The target is endoribonuclease YbeY from an Actinomycetes bacterium, a member of a family involved in ribosomal RNA maturation. Its site spans a helix and acidic loop, an adjoining strand, and a histidine-rich region. Every structure and binding outcome here is computed, not measured.

Target sequence: MTVELVNRSGALIPENEIVSLIDFGIGYMELNPECEISMSFVDVQEMEELHIKWMQEDGPTDVLSFPMDMPEKKGDVVTLGDIVISPAVAAKQALDAGHSTEHEMYILVTHGLLHILGYDHADKDEEKIMFALQEKIVEEWKNK

Starting antibody Fv: VH: EVQLQESGTELVKPGASVKISCKASGYTLYPDQFHWVKQRPEQGLEWIGYIYLNDGDTKYNEKFKVKATLTADQSSSTAYMQLNSLTSEDSAVYFCKRVESGGGDRAYWGQGTTLTVSS VL: DIELTQSPSSLSASLGGKVTITCKASQDIKEYLGWYQHKPGKGPRLLIHYADHLQPGIPSRFRGSGSGRDYSFSISNLEGGDIATYYCLQLRNGRTFGGGTKLEIK

Modelled complex:
Amino acid sequence: MTVELVNRSGALIPENEIVSLIDFGIGYMELNPECEISMSFVDVQEMEELHIKWMQEDGPTDVLSFPMDMPEKKGDVVTLGDIVISPAVAAKQALDAGHSTEHEMYILVTHGLLHILGYDHADKDEEKIMFALQEKIVEEWKNK
Amino acid sequence: EVQLQESGTELVKPGASVKISCKASGYTLYPDQFHWVKQRPEQGLEWIGYIYLNDGDTKYNEKFKVKATLTADQSSSTAYMQLNSLTSEDSAVYFCKRVESGGGDRAYWGQGTTLTVSS
Amino acid sequence: DIELTQSPSSLSASLGGKVTITCKASQDIKEYLGWYQHKPGKGPRLLIHYADHLQPGIPSRFRGSGSGRDYSFSISNLEGGDIATYYCLQLRNGRTFGGGTKLEIK
């Protein structure tokens, strides 16, 4: 078990599926399965406080990622970082996108994982790589 | 690569309105915030407000609540700011800033739009 | 309506020297204060958040401190690349920039 998950949001979340998805994503990215990730699900107020404190930005956001360590050698066991998600913001995004809140949370969890691992979408090439990888991870996880 | 592209320099008359734009490249489905900042050489920087691209929710600096109207077009990944009842005090460089959601909270700045209000 | 009084409005210093800029808030802002570097033709660059937390990639010769209403920012071992205007920004309630400090290096 490589995932610590805390839900302080007051919303119902698919905890088992989210843990399974992160474990799958860690394996998919060829990391040691004992690598650790912390996940927190928070309400809008806590998300706003974290957004201001750590990013110097106000207003709620969907996910925050806090990278920690990266493996230096293949097989290293490290604490990769922390992912914080707002289920309320995810629900609003899911409505706008026309899919379930659960699906939106799967997207955000995977997106946060890839950011912790150093992926980004700062330009078109990075965007193509990151979103293709994100989509592939979620799809393969669902079909396994 | 240019991540944000603002509309070009504007020369306008007092009393008119102007609408300047800020277009992002990349995807647009997340709750990215678009901020606007006014720069005058002797007064420094002033935050105007922000808008969420996905749903159009806004927050304004009270000083600008009447002067500025923020809008967004999610389909074109473009934020807009309309400035009304222009005076010489509105002559400035206006920067847009995009704050990406999605964990990194990367911030991108536009190149600035110079607005000159002259009679 | 939180006001920030930033001092001084301009500074001139030597390469390798040290400068200090202060920012005083009209009310307690509970360390919700950032320091930005602004060079002509570019957007502002965040250097320090939450009063004293250095942004990733920013050298440790940049330092912030303070609490409550009183904050300071310093640059040690000044380099030519530090020529810029520096701003504090509060986020306790709304967003308010300080008046700016123009740094020149002789």

Numbering is sequential along each chain. Antibody residues are marked VH or VL, and unmarked residues belong to the target. Each mutant is compared with the reference, the best design so far, which is initially the starting Fv.

## Mutant 1

What does VH Tyr52Arg do in CDR-H2?

Prediction: The mutant binds more weakly. The tyrosine hydrogen-bonds to the backbone of Pro60, whereas the arginine mutant cannot be placed reliably on the target. A flexible, charged side chain may be a poor substitute for a rigid ring beside this loop.

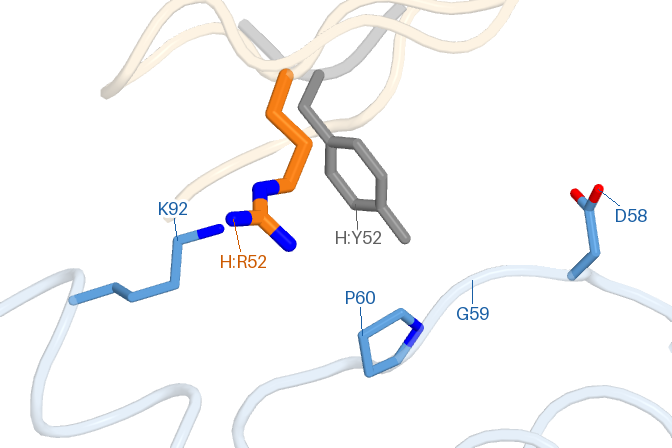
VH Tyr52Arg near Asp58, Pro60 and Lys92, with the old side chain gray, the new one orange and target residues blue. The close-ups each come from a single predicted structure, whose polar contacts are dashed; the text counts only contacts that most of the models share.

## Mutant 2

How do VH Tyr30Thr and Pro31Leu affect CDR-H1?

Prediction: Affinity is about unchanged, so the reference stays. VH position 30 trades packing against Leu108 and Phe131 for a hydrogen bond to Gln93. VH Leu31 keeps the proline's contacts with Asp62 and Gln93 and adds Thr61 and Val89. VH Leu29 now meets Phe131, but VH Asp57 loses its salt bridge to Lys92. Gains and losses plausibly cancel.

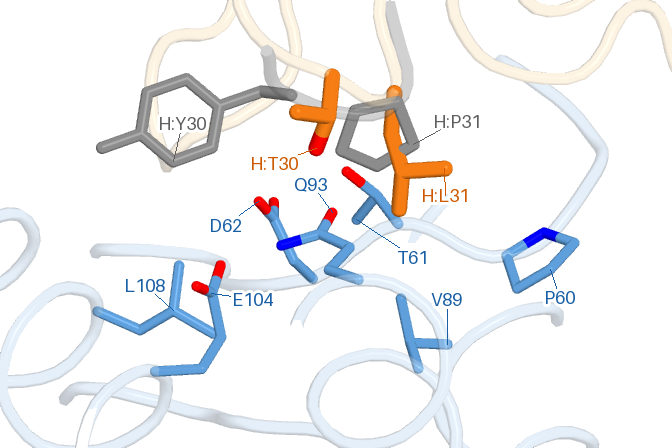
VH Tyr30Thr and Pro31Leu near Asp62, Val89, Gln93 and Leu108.

## Mutant 3

What follows from VH Gly104Ile, Asp105Leu and Tyr108Lys in CDR-H3?

Prediction: The effect is negative, and the binding geometry becomes uncertain. In the reference, VH Gly104 and Tyr108 only graze His115 and Ala122, respectively, while VH Asp105 hydrogen-bonds to His51 and rests against Met55. A leucine side chain cannot make that bond, a possible cause, though the substitutions are not separated.

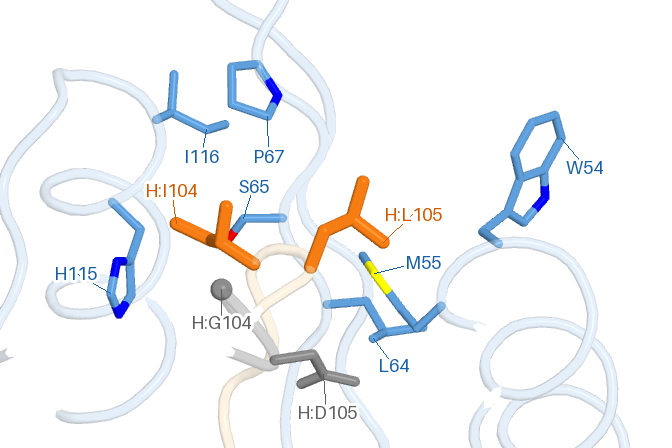
VH Gly104Ile and Asp105Leu, laid onto the reference pose, near Met55, Leu64 and His115.

## Mutant 4

What happens with VL Gly34Lys in CDR-L1 and Leu91Gly in CDR-L3?

Prediction: This is a poorer binder, with no dependable model of the complex. VL Leu91 lies against Gln56 and Glu57, and VL Gly34 just reaches Gln56. Removing the leucine may leave a gap, while the lysine may crowd the loop.

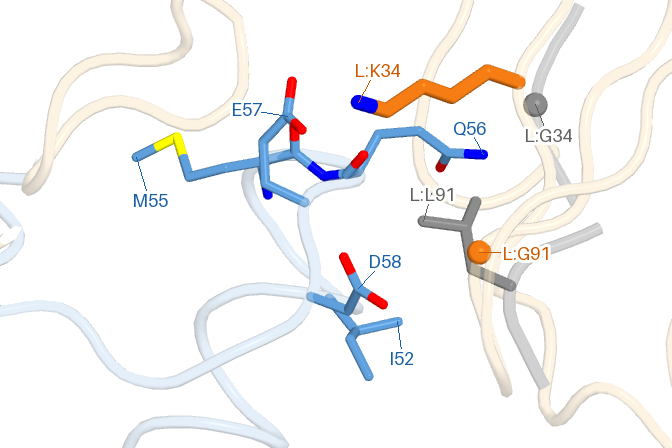
VL Gly34Lys and Leu91Gly, laid onto the reference pose, near Gln56 and Glu57.

## Mutant 5

How does VH Gly103Pro in CDR-H3 fare alongside VL Leu33Phe in CDR-L1?

Prediction: The pair is expected to reduce affinity, and no trustworthy pose emerges. VH Gly103 makes a backbone-to-backbone hydrogen bond with Val63. Proline lacks an amide hydrogen and restricts the backbone, so it could disrupt this pairing. VL Leu33 hardly contacts Gln56, but its replacement may also contribute.

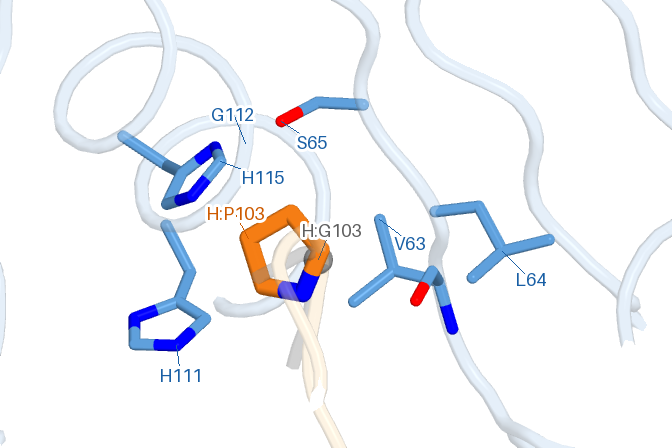
VH Gly103Pro near Val63, Ser65 and His115.

## Mutant 6

What is the effect of VH Glu100Gln in CDR-H3?

Prediction: The mutant binds more tightly and becomes the reference. Both side chains pack against His121 and hydrogen-bond to it, but glutamate also puts a negative charge close to Asp120. The similarly sized, neutral amide probably relieves that repulsion while preserving the fit.

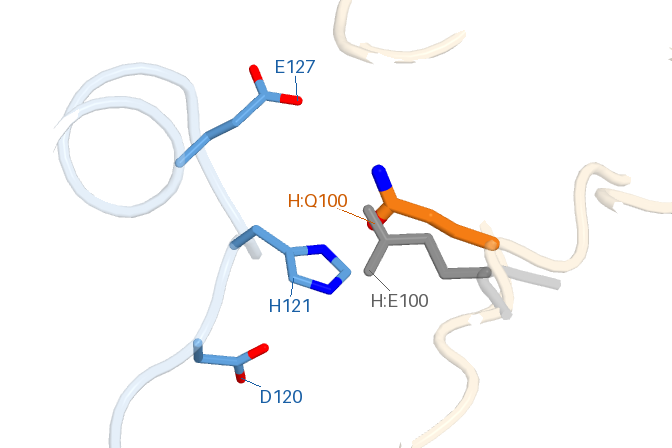
VH Glu100Gln near Asp120, His121 and Glu127.

## Mutant 7

What does VH Tyr30Trp change?

Prediction: The effect on binding is negative. In the current reference, the tyrosine lies against His111 and Phe131 and hydrogen-bonds to His111. Tryptophan loses the bond but keeps the packing and adds Leu108, while VL Leu89 and Arg95 gain hydrogen bonds to Gln56. These contacts do not clearly explain the decline, though the larger ring may fit awkwardly.

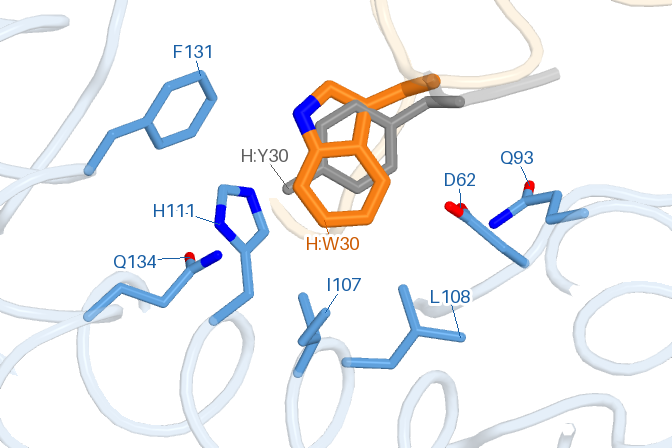
VH Tyr30Trp near Leu108, His111 and Phe131.

## Mutant 8

How does VH Tyr30Lys combine with VL Arg95Asn in CDR-L3?

Prediction: The combination is expected to enhance affinity, and both substitutions enter the reference. VH position 30 leaves His111 and Phe131 for Gln93. VL position 95 exchanges salt bridges with Glu57 and Asp58 for a hydrogen bond to Asp58. Elsewhere, VH Tyr50 meets Gly59 and the VL Leu89 backbone bonds to Gln56, while VH Gln3 loses its bond to Ala122. The acidic loop may seat better, but neither substitution can be credited alone.

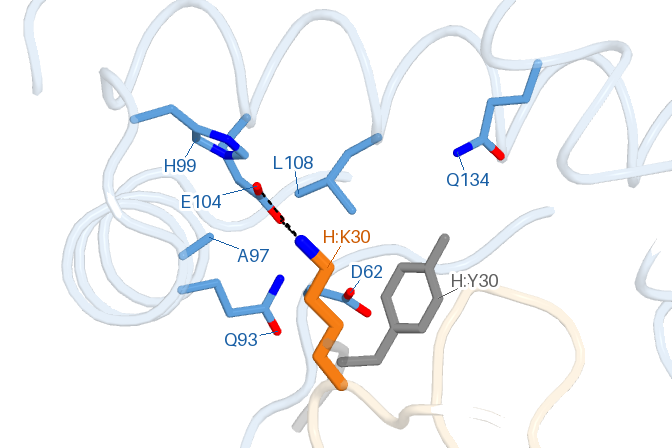
VH Tyr30Lys near Gln93, Glu104 and Leu108.

## Mutant 9

What comes of VH Asp55Asn in CDR-H2 with VL Gly34Val and Leu91Ile?

Prediction: Binding is far weaker, and the modelled arrangement is unreliable. Asparagine cannot keep the salt bridge from VH Asp55 to Lys92. VL Leu91 fits against Ile52, Gln56 and Glu57, with VL Gly34 close to Gln56, so side chains that branch near the backbone could distort this region. Any of these changes may be responsible.

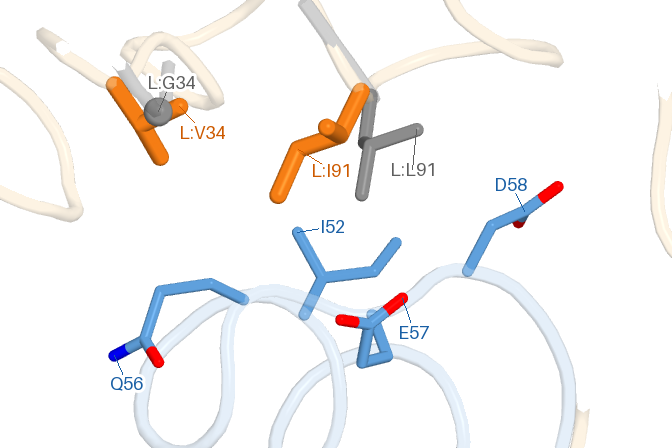
VL Gly34Val and Leu91Ile near Ile52, Gln56 and Glu57.

## Mutant 10

What does VH Gly103Lys do?

Prediction: Binding is much the same, and glycine is retained. The backbone bond to Val63 gives way to one with Asp120, and the lysine lies along His115, Gly118 and Asp120. VH Ser101 gains a backbone bond to His121, but VH Gly102 loses its bond to His111, and packing on Pro60 and Gln93 diminishes. CDR-H3 seems to find a comparable alternative fit.

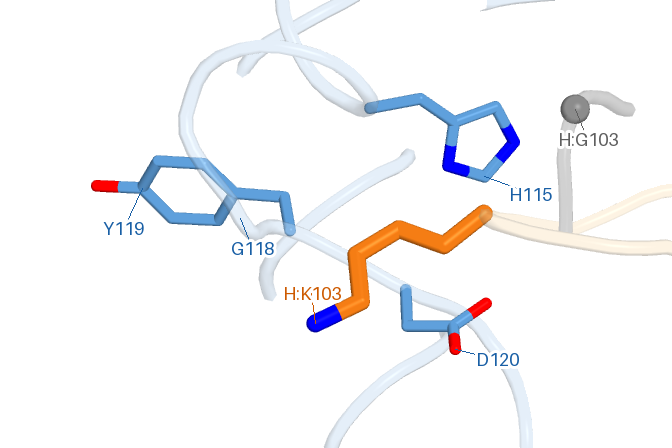
VH Gly103Lys near His115, Gly118 and Asp120, with the old binder laid onto the new pose.

## Mutant 11

How does VH Tyr27Trp in CDR-H1 compare?

Prediction: The effect is neutral, leaving the reference unchanged. Both rings rest on Glu127 and Phe131, and the mutant adds a backbone hydrogen bond to Glu127. Tyrosine apparently covers this patch well enough.

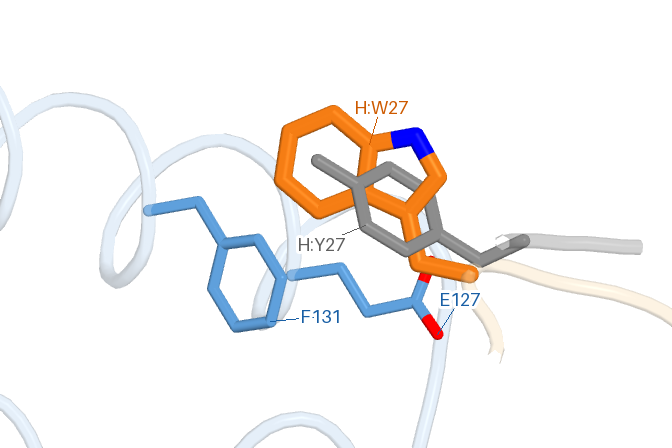
VH Tyr27Trp near Glu127 and Phe131.

## Mutant 12

What results from VH Pro31Val with VL Tyr32Ala and Leu33Gln?

Prediction: The mutant is a poorer binder. VH position 31 keeps Asp62 and swaps Gln93 for Thr61 and Val89. VL Ala32 gives up most of the tyrosine's contact with Ile52, while VL position 33 remains marginal to Gln56. VL Tyr50 gains contacts with Ile52 and Gln56, and VL Arg92 pairs with Glu49, but VH packing on Gly59, Pro60 and Ala122 disappears. Lost packing, or replacing a probably buried leucine, could explain the result.

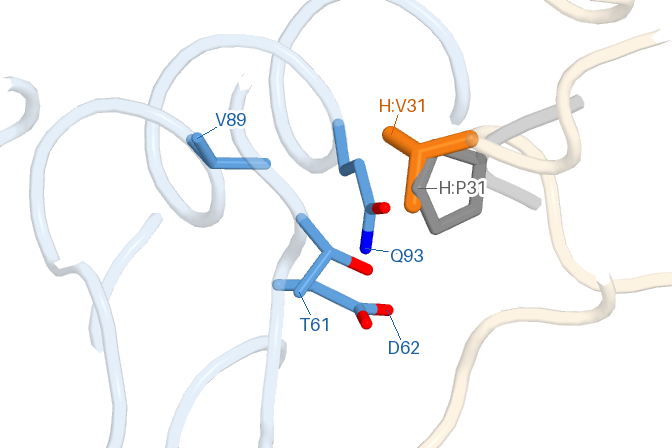
VH Pro31Val near Thr61, Asp62, Val89 and Gln93.

## Mutant 13

What is the effect of VL Tyr50Trp in CDR-L2?

Prediction: Affinity changes little, so tyrosine stays. Either ring lies against Lys53, whose long side chain suits an aromatic face. The larger ring finds no new partner, and VH Pro31 loses contact with Gln93.

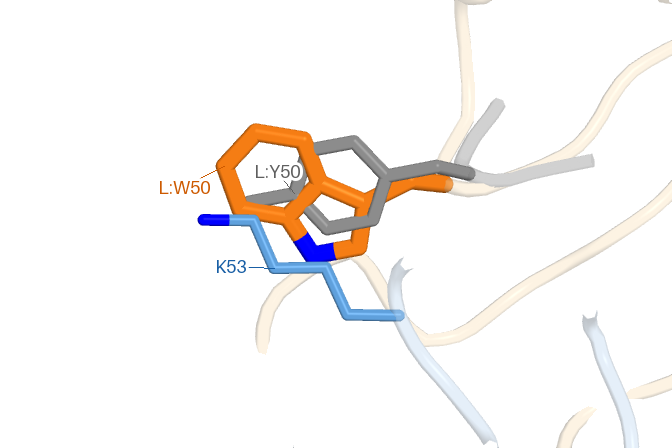
VL Tyr50Trp beside Lys53.

## Mutant 14

How do VH Lys30Tyr, Asn54Tyr and Gly104Arg act together?

Prediction: The mutant binds more tightly, and all three substitutions are carried forward. VH Tyr30 packs against Asp96 as well as the lysine's partner, Gln93. VH Arg104 lies against His115, which glycine scarcely reached. In CDR-H2, VH Tyr54 only brushes Asp96, as peripheral as the asparagine was. The added packing may outweigh contacts lost between Gln93 and VH Pro31, and at Gly59 and Pro60.

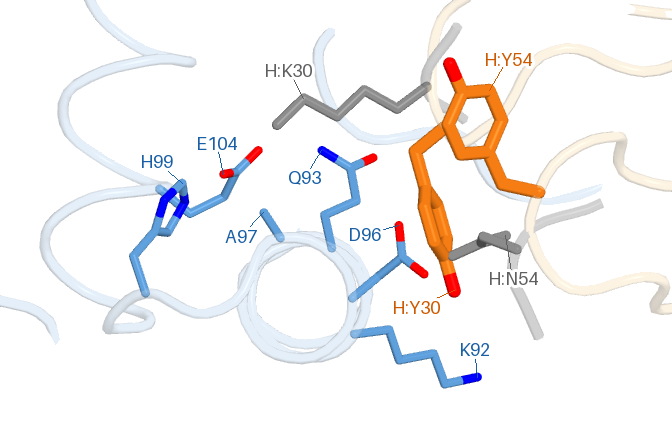
VH Lys30Tyr and Asn54Tyr near Lys92, Gln93 and Asp96.

## Mutant 15

What happens when VH Tyr30Lys and Arg104Gly are applied to this reference?

Prediction: The effect is negative. VH Lys30 still meets Gln93 and forms a salt bridge with Asp96, but the packing on His115 largely vanishes with the arginine. New contacts from VH Tyr54 to Lys92 and VH Gln74 to Asp96 do not compensate. Since VH Tyr54 remains, the preceding gain likely depends on VH Tyr30, VH Arg104 or both.

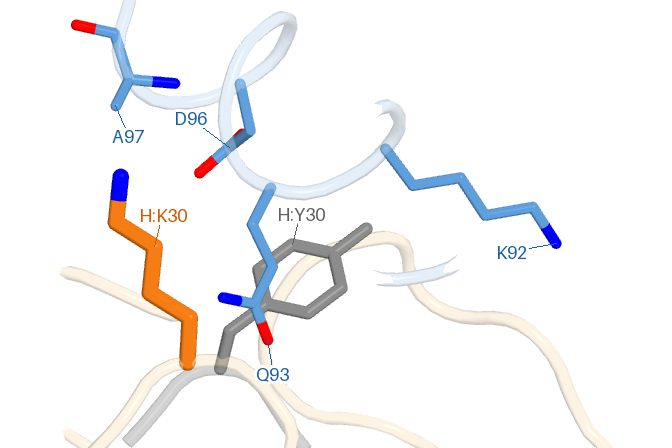
VH Tyr30Lys near Gln93 and Asp96.

## Mutant 16

What do VH Gly26Arg in CDR-H1 and Asp105Thr in CDR-H3 do?

Prediction: Binding is essentially unchanged, and neither is kept. VH Thr105 preserves the His51 hydrogen bond and Met55 contact, adding packing on His51 and Glu57. Where glycine only skimmed Glu127, VH Arg26 forms a salt bridge, bonds to the backbone of His121 and Ala122, and touches Asp123 and Lys124. However, VH Tyr27 leaves Glu127 and Phe131, and VH Tyr30 shifts from Gln93 to Leu108 and His111. The new contacts seem to displace old ones.

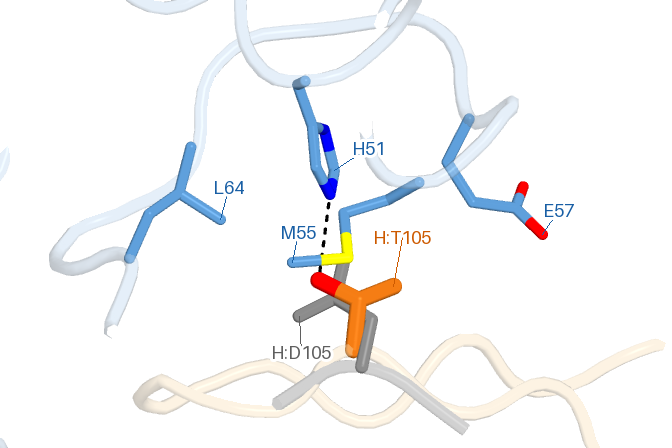
VH Asp105Thr near His51, Met55 and Glu57.

## What the predictions favor

Mutant 14 is the best design overall, a far better predicted binder than the start, with a confidently modelled interface. It carries VH Asn54Tyr, Glu100Gln and Gly104Arg, plus VL Arg95Asn.

Final sequence: VH: EVQLQESGTELVKPGASVKISCKASGYTLYPDQFHWVKQRPEQGLEWIGYIYLYDGDTKYNEKFKVKATLTADQSSSTAYMQLNSLTSEDSAVYFCKRVQSGGRDRAYWGQGTTLTVSS VL: DIELTQSPSSLSASLGGKVTITCKASQDIKEYLGWYQHKPGKGPRLLIHYADHLQPGIPSRFRGSGSGRDYSFSISNLEGGDIATYYCLQLRNGNTFGGGTKLEIK

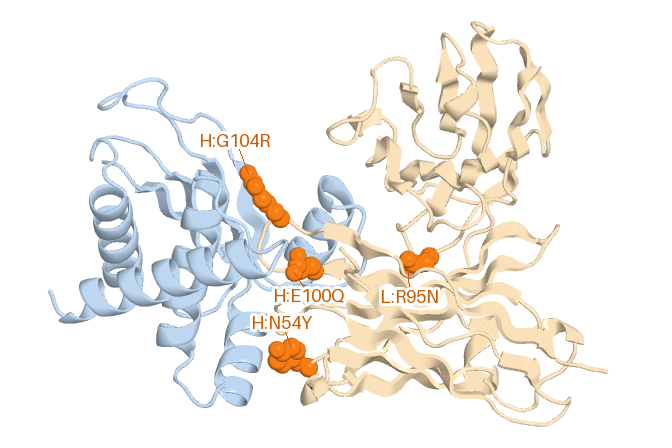
The final complex, with the target pale blue, the binder pale orange and side chains that differ from the start as orange spheres.

Near the target's histidines, the predictions most clearly favor a neutral amide at VH 100, which holds His121 without repelling Asp120. VH Arg106 pairs with Asp120, and the backbones of VH Gly102 and Gly103 bond to His111, His115, Val63 and Ser65. VH 105 appears to suit a small hydrogen-bonding side chain facing His51. Arginine at VH 104, against His115, and tyrosine at VH 30, against Gln93 and Asp96, are favored as a pair.

Around the acidic loop, the models retain VH Lys97 and Lys59 opposite Glu57 and Asp58, VH Tyr52 at Pro60, and VL Leu91 against Ile52, Gln56 and Glu57. Neutral asparagine suffices at VL 95. Aromatic rings at VH 27, VL 32 and VL 50 cover Phe131, Ile52 and Lys53, respectively, with no predicted benefit from tryptophan at VH 27 or VL 50.

The predictions disfavor glutamate at VH 100, arginine at VH 52 and tryptophan at VH 30. On evidence from combined substitutions only, they also caution against proline at VH 103, leucine at VH 105, alanine at VL 32, and replacing VL Gly34 or Leu91.